User: The target is peptidase S24 from a Verrucomicrobiota bacterium: MKNADIHTGGSGGGFPSPAEHFPKGSLSLDDYLVKRPAATFFMRMEGEALVLQGICPGDILVVDRSLAPAPGDLAVVVVENEYLVRVWRKGKDGGVRLEAANPAFEPIDVPPRHPVDLFGKVTAVVRKL
The starting minibinder, 74 residues long, is: MRRYRKPEGEYVEVFETRADYIDELLELLERNLKAPINYYRDELSGPPEEYELALEYDPEEDTYKIYIARKPRR

Structure prediction before any mutation:
């Protein structure tokens, strides 16, 4: 049994070794934005469905296919052979309500007997100026 | 069906991903190519059957860009 209270950093004070590869010592936006690289991709926001949330056409969406959205999250879904980017809400009777952040777009109610074709959860939005 | 070069004709970039995710994403896109075509229809001029997937690899970033591109003429 060894003492778990020792927090010397493990290196013994002479770290880093010149024989090791260079560690990442700075903030990496890729590491910050992409938690699951093997399930994450980027796509452009098309259309104005989310403008009232400050998400505009041309913005980059970070989409994680390993995550299920909770109410209030943004999700990419497939409806009638088209991607839609919407706010995920709890619908009636255990279904899903897909809302736009734009009054020009009608909500879509998906009853529980017709599962939503979820493409992925939007976990971040990036705008390159 | 797949090209591994930046398209020379009409195209739109639809997704970008790291190399370790590219195979799964391509399989999903190939199962429903209409979805990305419809999503970007204002940037495309032809019917869906005239388009195919194309890829461009960036070795410095270890990423792929995925395009919907007009099929080359035969």
């Amino acid at each position: 049994m060894k003492n778990a209270d020792i927090h010397t950093g493990g290196s013994g004070g002479g770290f880093p070794s010149p024989a090791e590869h260079f560690p990442k010592g700075s903030l990496s936006l890729d590491d910050y934005l992409v938690k699951r690289p093997a399930a994450t991709f980027f796509m452009r926001m098309e259309g104005e469905a989310l403008v009232l949330q400050g998400i505009c056409p041309g913005d980059i969406l970070v989409v994680d296919r390993s995550l299920a959205p909770a109410p209030g999250d943004l999700a990419v879904v497939v409806v009638e052979n088209e991607y839609l980017v919407r706010v995920w809400r709890k619908g009636k009777d255990g279904g899903v309500r897909l809302e736009a952040a734009n009054p020009a777009f009608e909500p879509i109610d998906v009853p529980p007997r017709h599962p939503v074709d979820l493409f992925g959860k939007v976990t971040a939005v990036v705008r390159k100026l | 069906m797949r090209r591994y070069r930046k398209p020379e004709g009409e195209y739109v970039e639809v997704f970008e991903t790291r190399a370790d995710y590219i195979d799964e994403l391509l399989e999903l896109l190939e199962r429903n190519l209409k979805a990305p075509i419809n999503y970007y229809r204002d940037e495309l001029s032809g019917p869906p059957e005239e388009y195919e997937l194309a890829l461009e690899y960036d070795p410095e970033e270890d990423t792929y860009k995925i395009y919907i591109a007009r099929k080359p003429r035969r």
Where do they meet?

Expert: The binder's first strand pairs with the target strand around Phe42, while its first two helices cover a neighboring patch that includes the target's Phe41, Met43, Arg65 and Tyr83. All structures and outcomes here are computed, not measured. Each mutant is built on and compared with the current lead, initially the starting design.

User: What does F15Q do to the interaction?

Expert: It is predicted to loosen it greatly, leaving no reliable pose. The binder's Phe15, on the pairing strand, nestles among the target's Phe41, Met43, Tyr83 and Phe119. Polar glutamine probably suits that hydrophobic patch poorly.

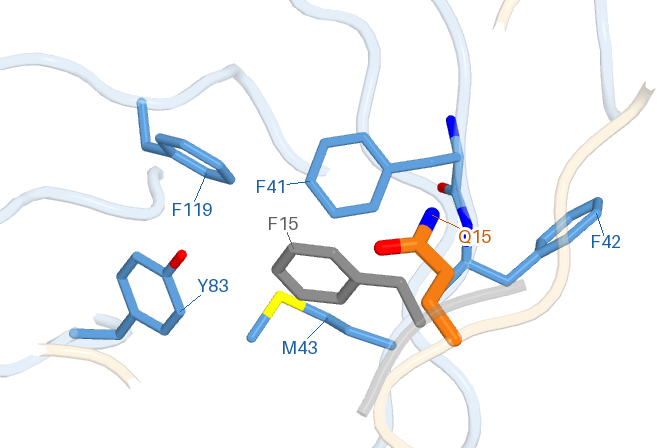
F15Q overlaid on the earlier pose near the target's Phe41, Met43, Tyr83 and Phe119, with the old side chain gray, the new orange and target residues blue. The close-ups each come from a single predicted structure, whose polar contacts are dashed; only those that persist from model to model count as bonds in the text.

User: If I introduce D20Y, does binding go down?

Expert: Yes, predicted binding drops sharply, and the placement becomes uncertain. The binder's loop residue Asp20 only grazes the target's Ala38, so lost contacts explain little. Tyrosine may be too bulky there.

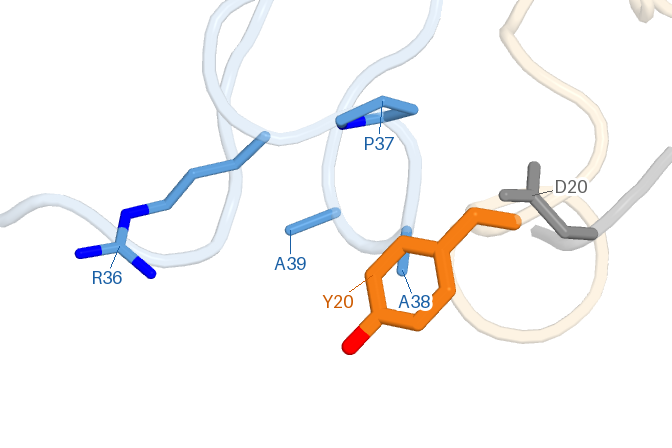
D20Y overlaid on the earlier pose, beside the target's Pro37, Ala38 and Ala39.

User: Is binding preserved in the F15L mutant?

Expert: No, predicted binding is reduced, though less than with glutamine. Leucine still reaches the target's Phe41 and Met43 but misses Tyr83 and Phe119, and the binder's Glu16 stops resting against target Phe42. Hydrophobicity seems to help, with the larger aromatic ring filling the patch better.

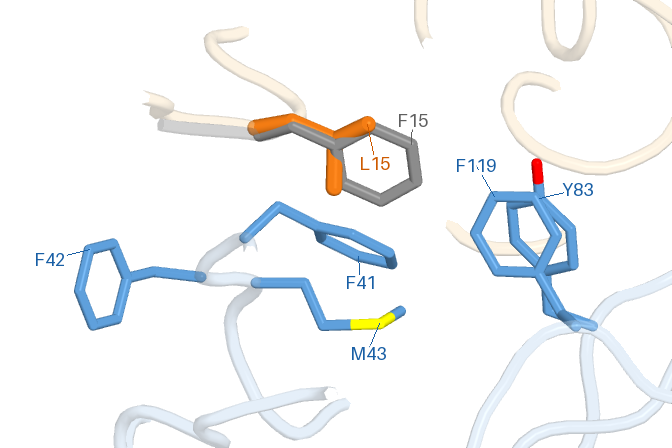
F15L among the target's Phe41, Met43, Tyr83 and Phe119.

User: Does E24S with R41Y leave binding intact?

Expert: No, the model has binding badly impaired, without a dependable pose. The binder's Glu24, in the first helix, only brushes target Ala38 and Arg65, while its Arg41, in the second, forms a salt bridge with target Glu82. Losing that charge pair may matter, but neither substitution is tested alone.

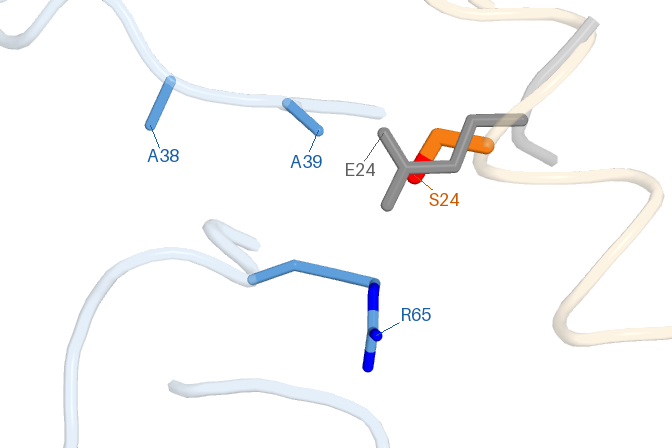
E24S near the target's Ala38, Ala39 and Arg65.

User: What do L25F and L28A together do to the interaction?

Expert: They are predicted to tighten it, and this mutant becomes the current lead. In the binder's first helix, Leu25 touches only target Phe41, whereas Phe25 also reaches Arg65 and Phe119. Ala28 keeps leucine's contact with Arg65 and adds Phe119, although the binder's Phe15 loses that residue. The smaller side chain may make room for the new ring, but the credit belongs to the pair.

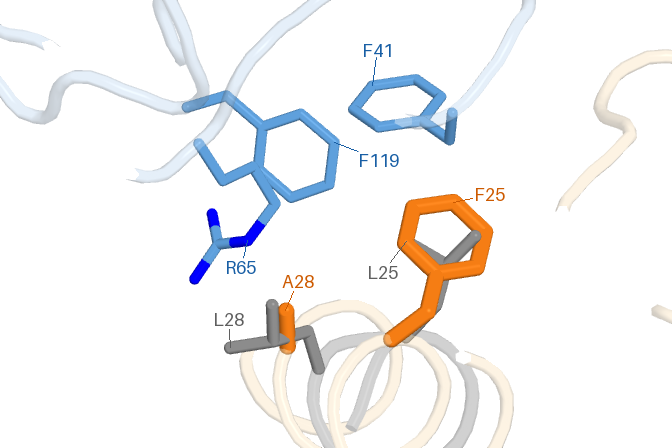
L25F and L28A with the target's Phe41, Arg65 and Phe119.

User: If I add R18P and Y21M, does binding go down?

Expert: Yes, it falls steeply in the prediction. In the loop after the binder's strand, Arg18 leans on target Pro37, while proline merely skims Thr40. Tyr21 covers target Ala38 through Thr40 and hydrogen-bonds to Arg65; methionine touches just Pro37 and Ala38. The binder's Thr17 also loses its hold on target Thr40 and Phe41, suggesting that the pair unsettles the end of the strand.

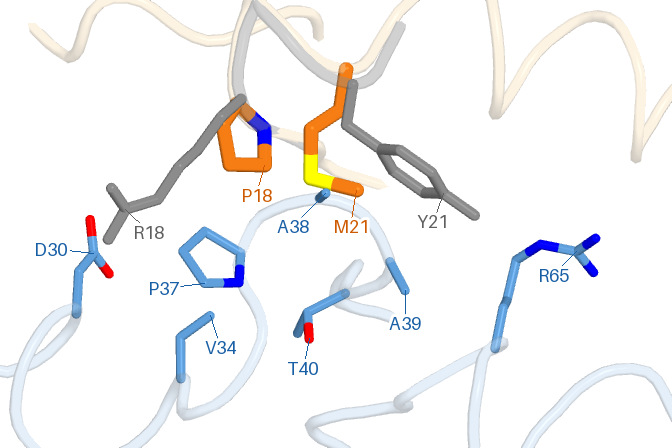
R18P and Y21M near the target's Pro37, Ala38, Thr40 and Arg65.

User: Is binding preserved with Y21F and Y40E?

Expert: No, it is expected to be greatly reduced, and no trustworthy pose emerges. Phe21 lacks the hydroxyl for bonding to target Arg65. The binder's Tyr40, in the second helix, lies against target Arg44 and Glu46 and hydrogen-bonds to the Arg44 backbone, so glutamate would replace a ring with a charge that Glu46 could repel. Either change could be responsible.

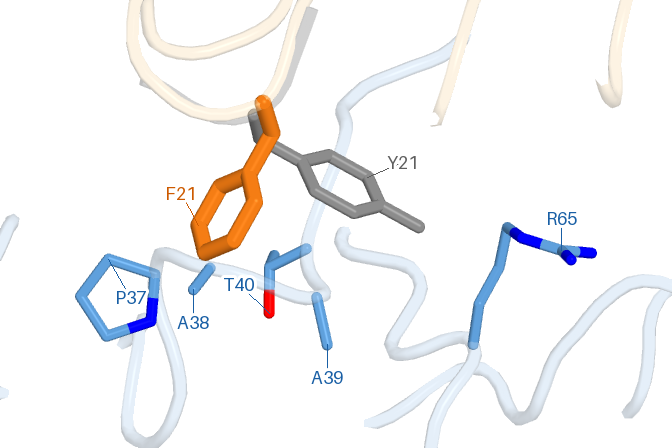
Y21F overlaid on the earlier pose, by the target's Ala38, Ala39, Thr40 and Arg65.

User: Does A35S with Y39R leave binding intact?

Expert: No, predicted binding suffers heavily, and the model cannot settle on a placement. In the binder's second helix, Ala35 sits against target Glu82 and Tyr83, while Tyr39 contacts Met43, Glu46 and Tyr83 and bonds to the Glu46 backbone. Both substitutions add polarity, plausibly a poor match for the surface around Met43 and Tyr83.

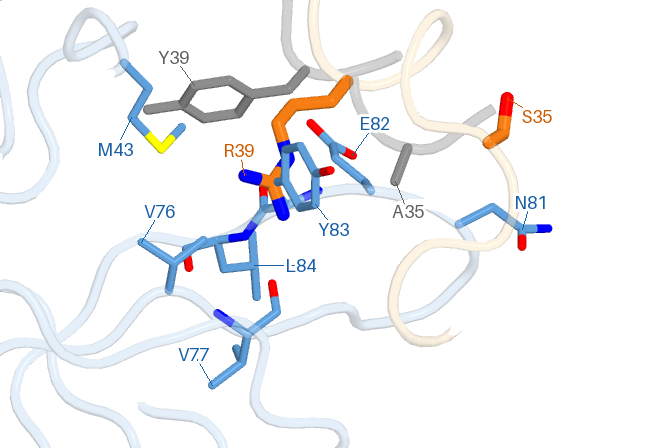
A35S and Y39R overlaid on the earlier pose, near the target's Met43, Glu82 and Tyr83.

User: What do E16D and Y39H do to the interaction?

Expert: They loosen it considerably in the model. The binder's Asp16 keeps the backbone pairing with target Phe42. His39 keeps tyrosine's neighbors, but its backbone partner is target Arg44 instead of Glu46. Farther off, the binder's Tyr21 and Ala28 lose target Arg65. These modest shifts do not clearly explain so large a decline.

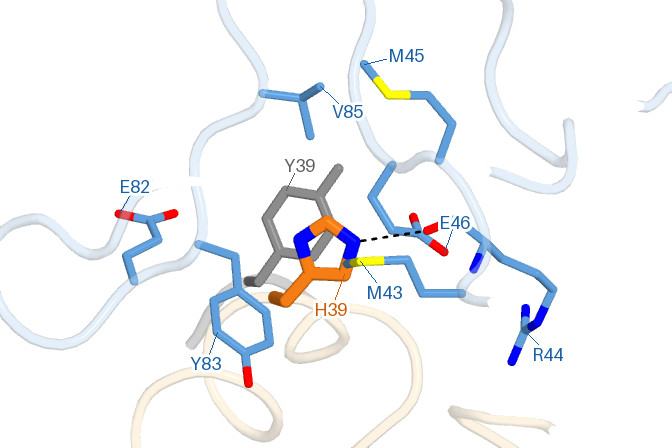
Y39H with the target's Met43, Arg44, Glu46 and Tyr83.

User: If I introduce F25L and N32H, does binding go down?

Expert: Yes, the predicted drop is large, with no credible pose. The binder gives up the ring spanning target Phe41, Arg65 and Phe119, along with the loop asparagine that hydrogen-bonds to target Asn81. Leu25 is tolerated in the starting design, but there it has Leu28 beside it, so the blame remains unclear.

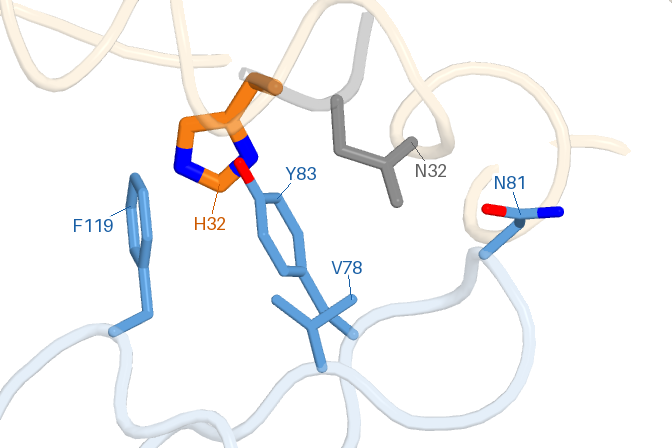
N32H overlaid on the earlier pose, near the target's Val78, Asn81 and Tyr83.

User: Is binding preserved in the E13D mutant?

Expert: No, computed binding is much weaker. This binder strand position keeps its hydrogen bond to target Arg44, yet the binder's Tyr21 loses its bond to Arg65, Ala28 leaves Phe119, and Asn32 trades contact with Asn81 for Val78. The shorter side chain may subtly change how the binder sits, though the local contact offers no explanation.

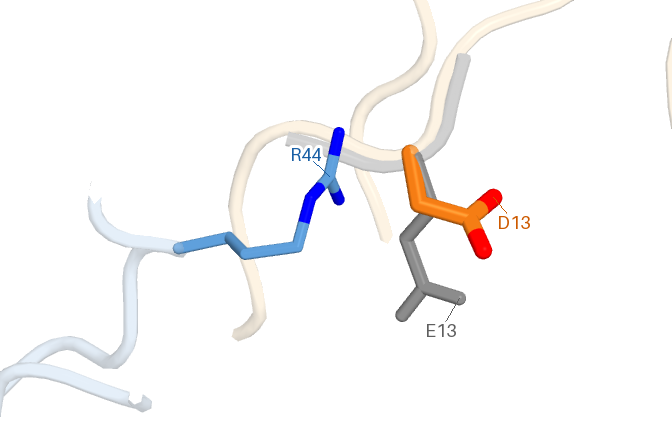
E13D beside the target's Arg44.

User: Does E43D leave binding intact?

Expert: No, it is predicted to impair it severely. Like glutamate, the aspartate in the binder's second helix forms a salt bridge with target Arg44 and lies near the like-charged Glu46. However, the pose shifts, and the binder's Asn32 no longer rests against target Asn81. Perhaps the shorter side chain keeps its bridge only by pulling the binder out of place.

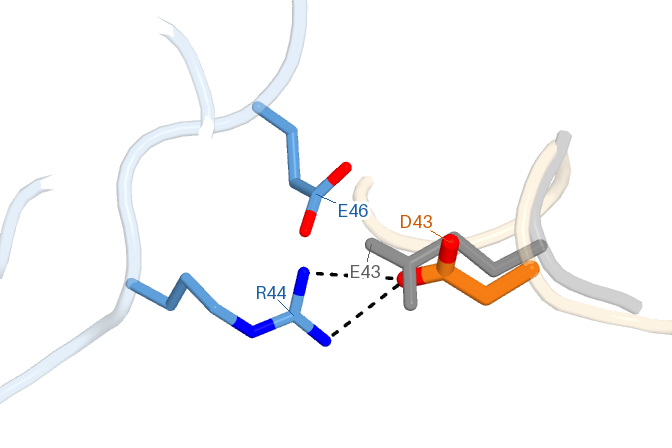
E43D with the target's Arg44 and Glu46.

User: What do A28H and Y40T do to the interaction?

Expert: The prediction is a much looser interaction of uncertain geometry. Histidine at binder position 28 may crowd target Arg65 and Phe119, while threonine probably cannot match Tyr40's reach to target Arg44 and Glu46. Both mutants lacking Tyr40 fare badly, but each carries another substitution.

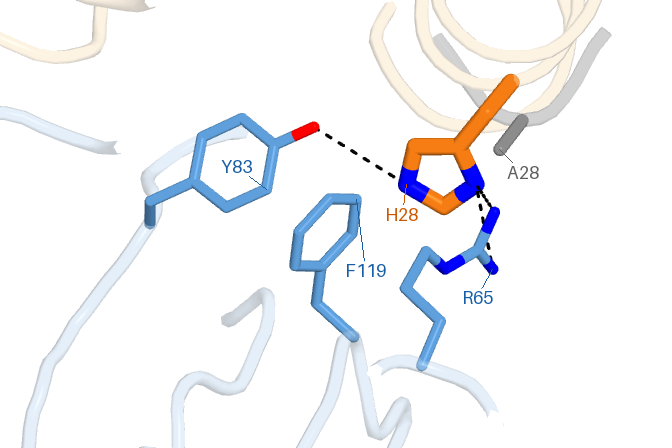
A28H near the target's Arg65, Tyr83 and Phe119.

User: If I introduce E16D and R31L, does binding go down?

Expert: Yes, modelled binding plunges, and the pose is unresolved. Removing the binder's Arg31, in the first helix, might ease repulsion from target Arg65, yet no benefit shows. E16D, at the position pairing with target Phe42, appears in two poor mutants. Aspartate's low strand propensity makes it a suspect, though it is never isolated.

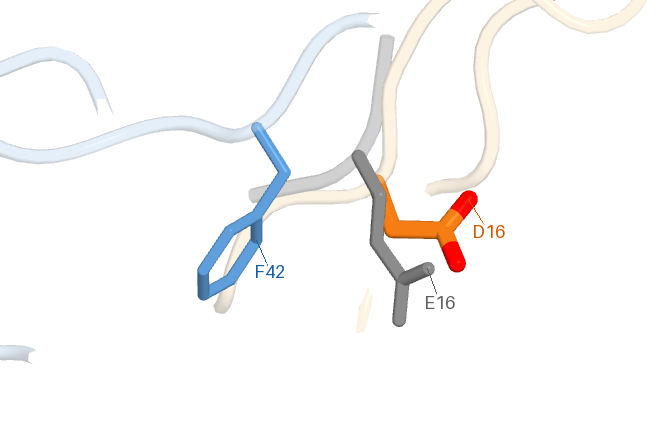
E16D overlaid on the earlier pose, beside the target's Phe42.

User: Is binding preserved in the A28D mutant?

Expert: Preserved and improved, according to the prediction, making this the current lead. The binder's Ala28 touches target Arg65 and Phe119, whereas Asp28 makes no lasting target contact. Elsewhere, the binder's Phe15 regains target Phe119, Ala19 meets Phe41 and Lys34 meets Asn81, while Tyr21 leaves Ala38 and Ala39. The binder's Arg31 also no longer sits close to target Arg65. The gain thus seems indirect, perhaps from better seating.

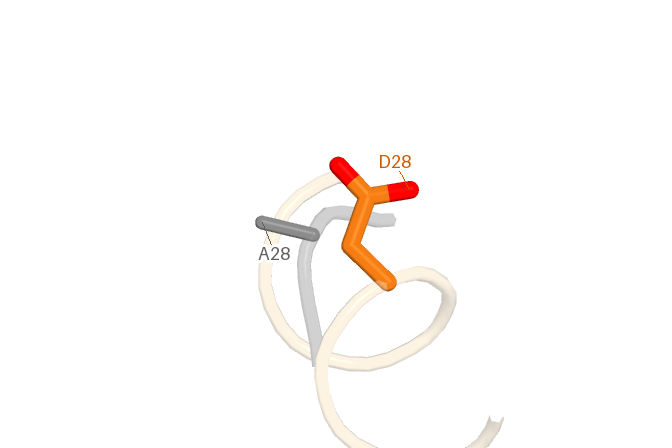
A28D, with the old binder overlaid on the new pose and no target residue near enough to draw.

User: Does R18M with P36W leave binding intact?

Expert: No, predicted binding is far weaker, with no convincing pose. The binder's Arg18 now forms a salt bridge with target Asp30, which methionine cannot do. Its Pro36, in the second helix, fits against target Tyr83, where tryptophan may be too large. The two effects cannot be separated.

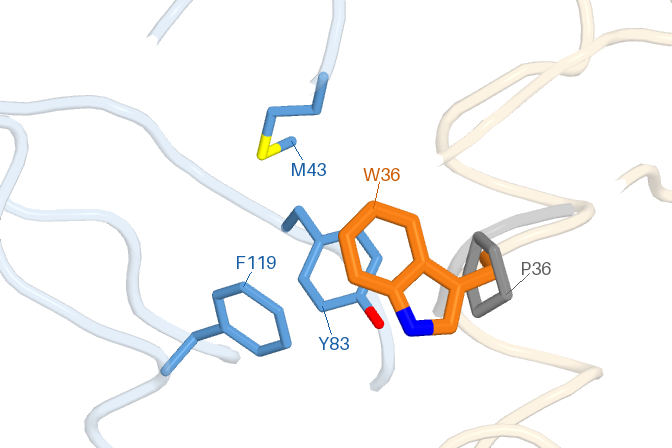
P36W overlaid on the earlier pose, near the target's Met43, Tyr83 and Phe119.

User: Which design comes out best overall?

Expert: The one carrying L25F and L28D relative to the start. It has a confidently modelled interface and far better predicted binding than the starting design.

Its sequence is: MRRYRKPEGEYVEVFETRADYIDEFLEDLERNLKAPINYYRDELSGPPEEYELALEYDPEEDTYKIYIARKPRR

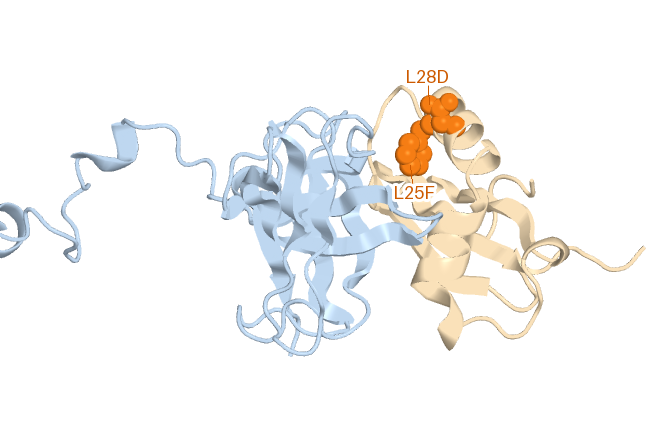
The final complex, with the target pale blue, the binder pale orange and side chains that differ from the start as orange spheres.

User: What does this target want from a binder?

Expert: The predictions favor a strand that pairs with target Phe42 through binder position 16, and aromatic cover for the hydrophobic patch. Phe15 has the clearest support, outdoing both leucine and glutamine. The best design adds Phe25 against target Phe41, Arg65 and Phe119, with Tyr21 also on Phe41.

On less direct evidence, they favor the binder's small Ala35 and Pro36 against target Tyr83, Tyr39 and Tyr40 bonding to the target backbone around Arg44, and Arg18 opposite target Asp30. Binder position 28 does better as aspartate than alanine, despite making no steady contact.

They argue against tyrosine at binder position 20 and against shortening the binder's Glu13 or Glu43 to aspartate: beside target Arg44, side-chain length appears to matter even when the charge stays the same.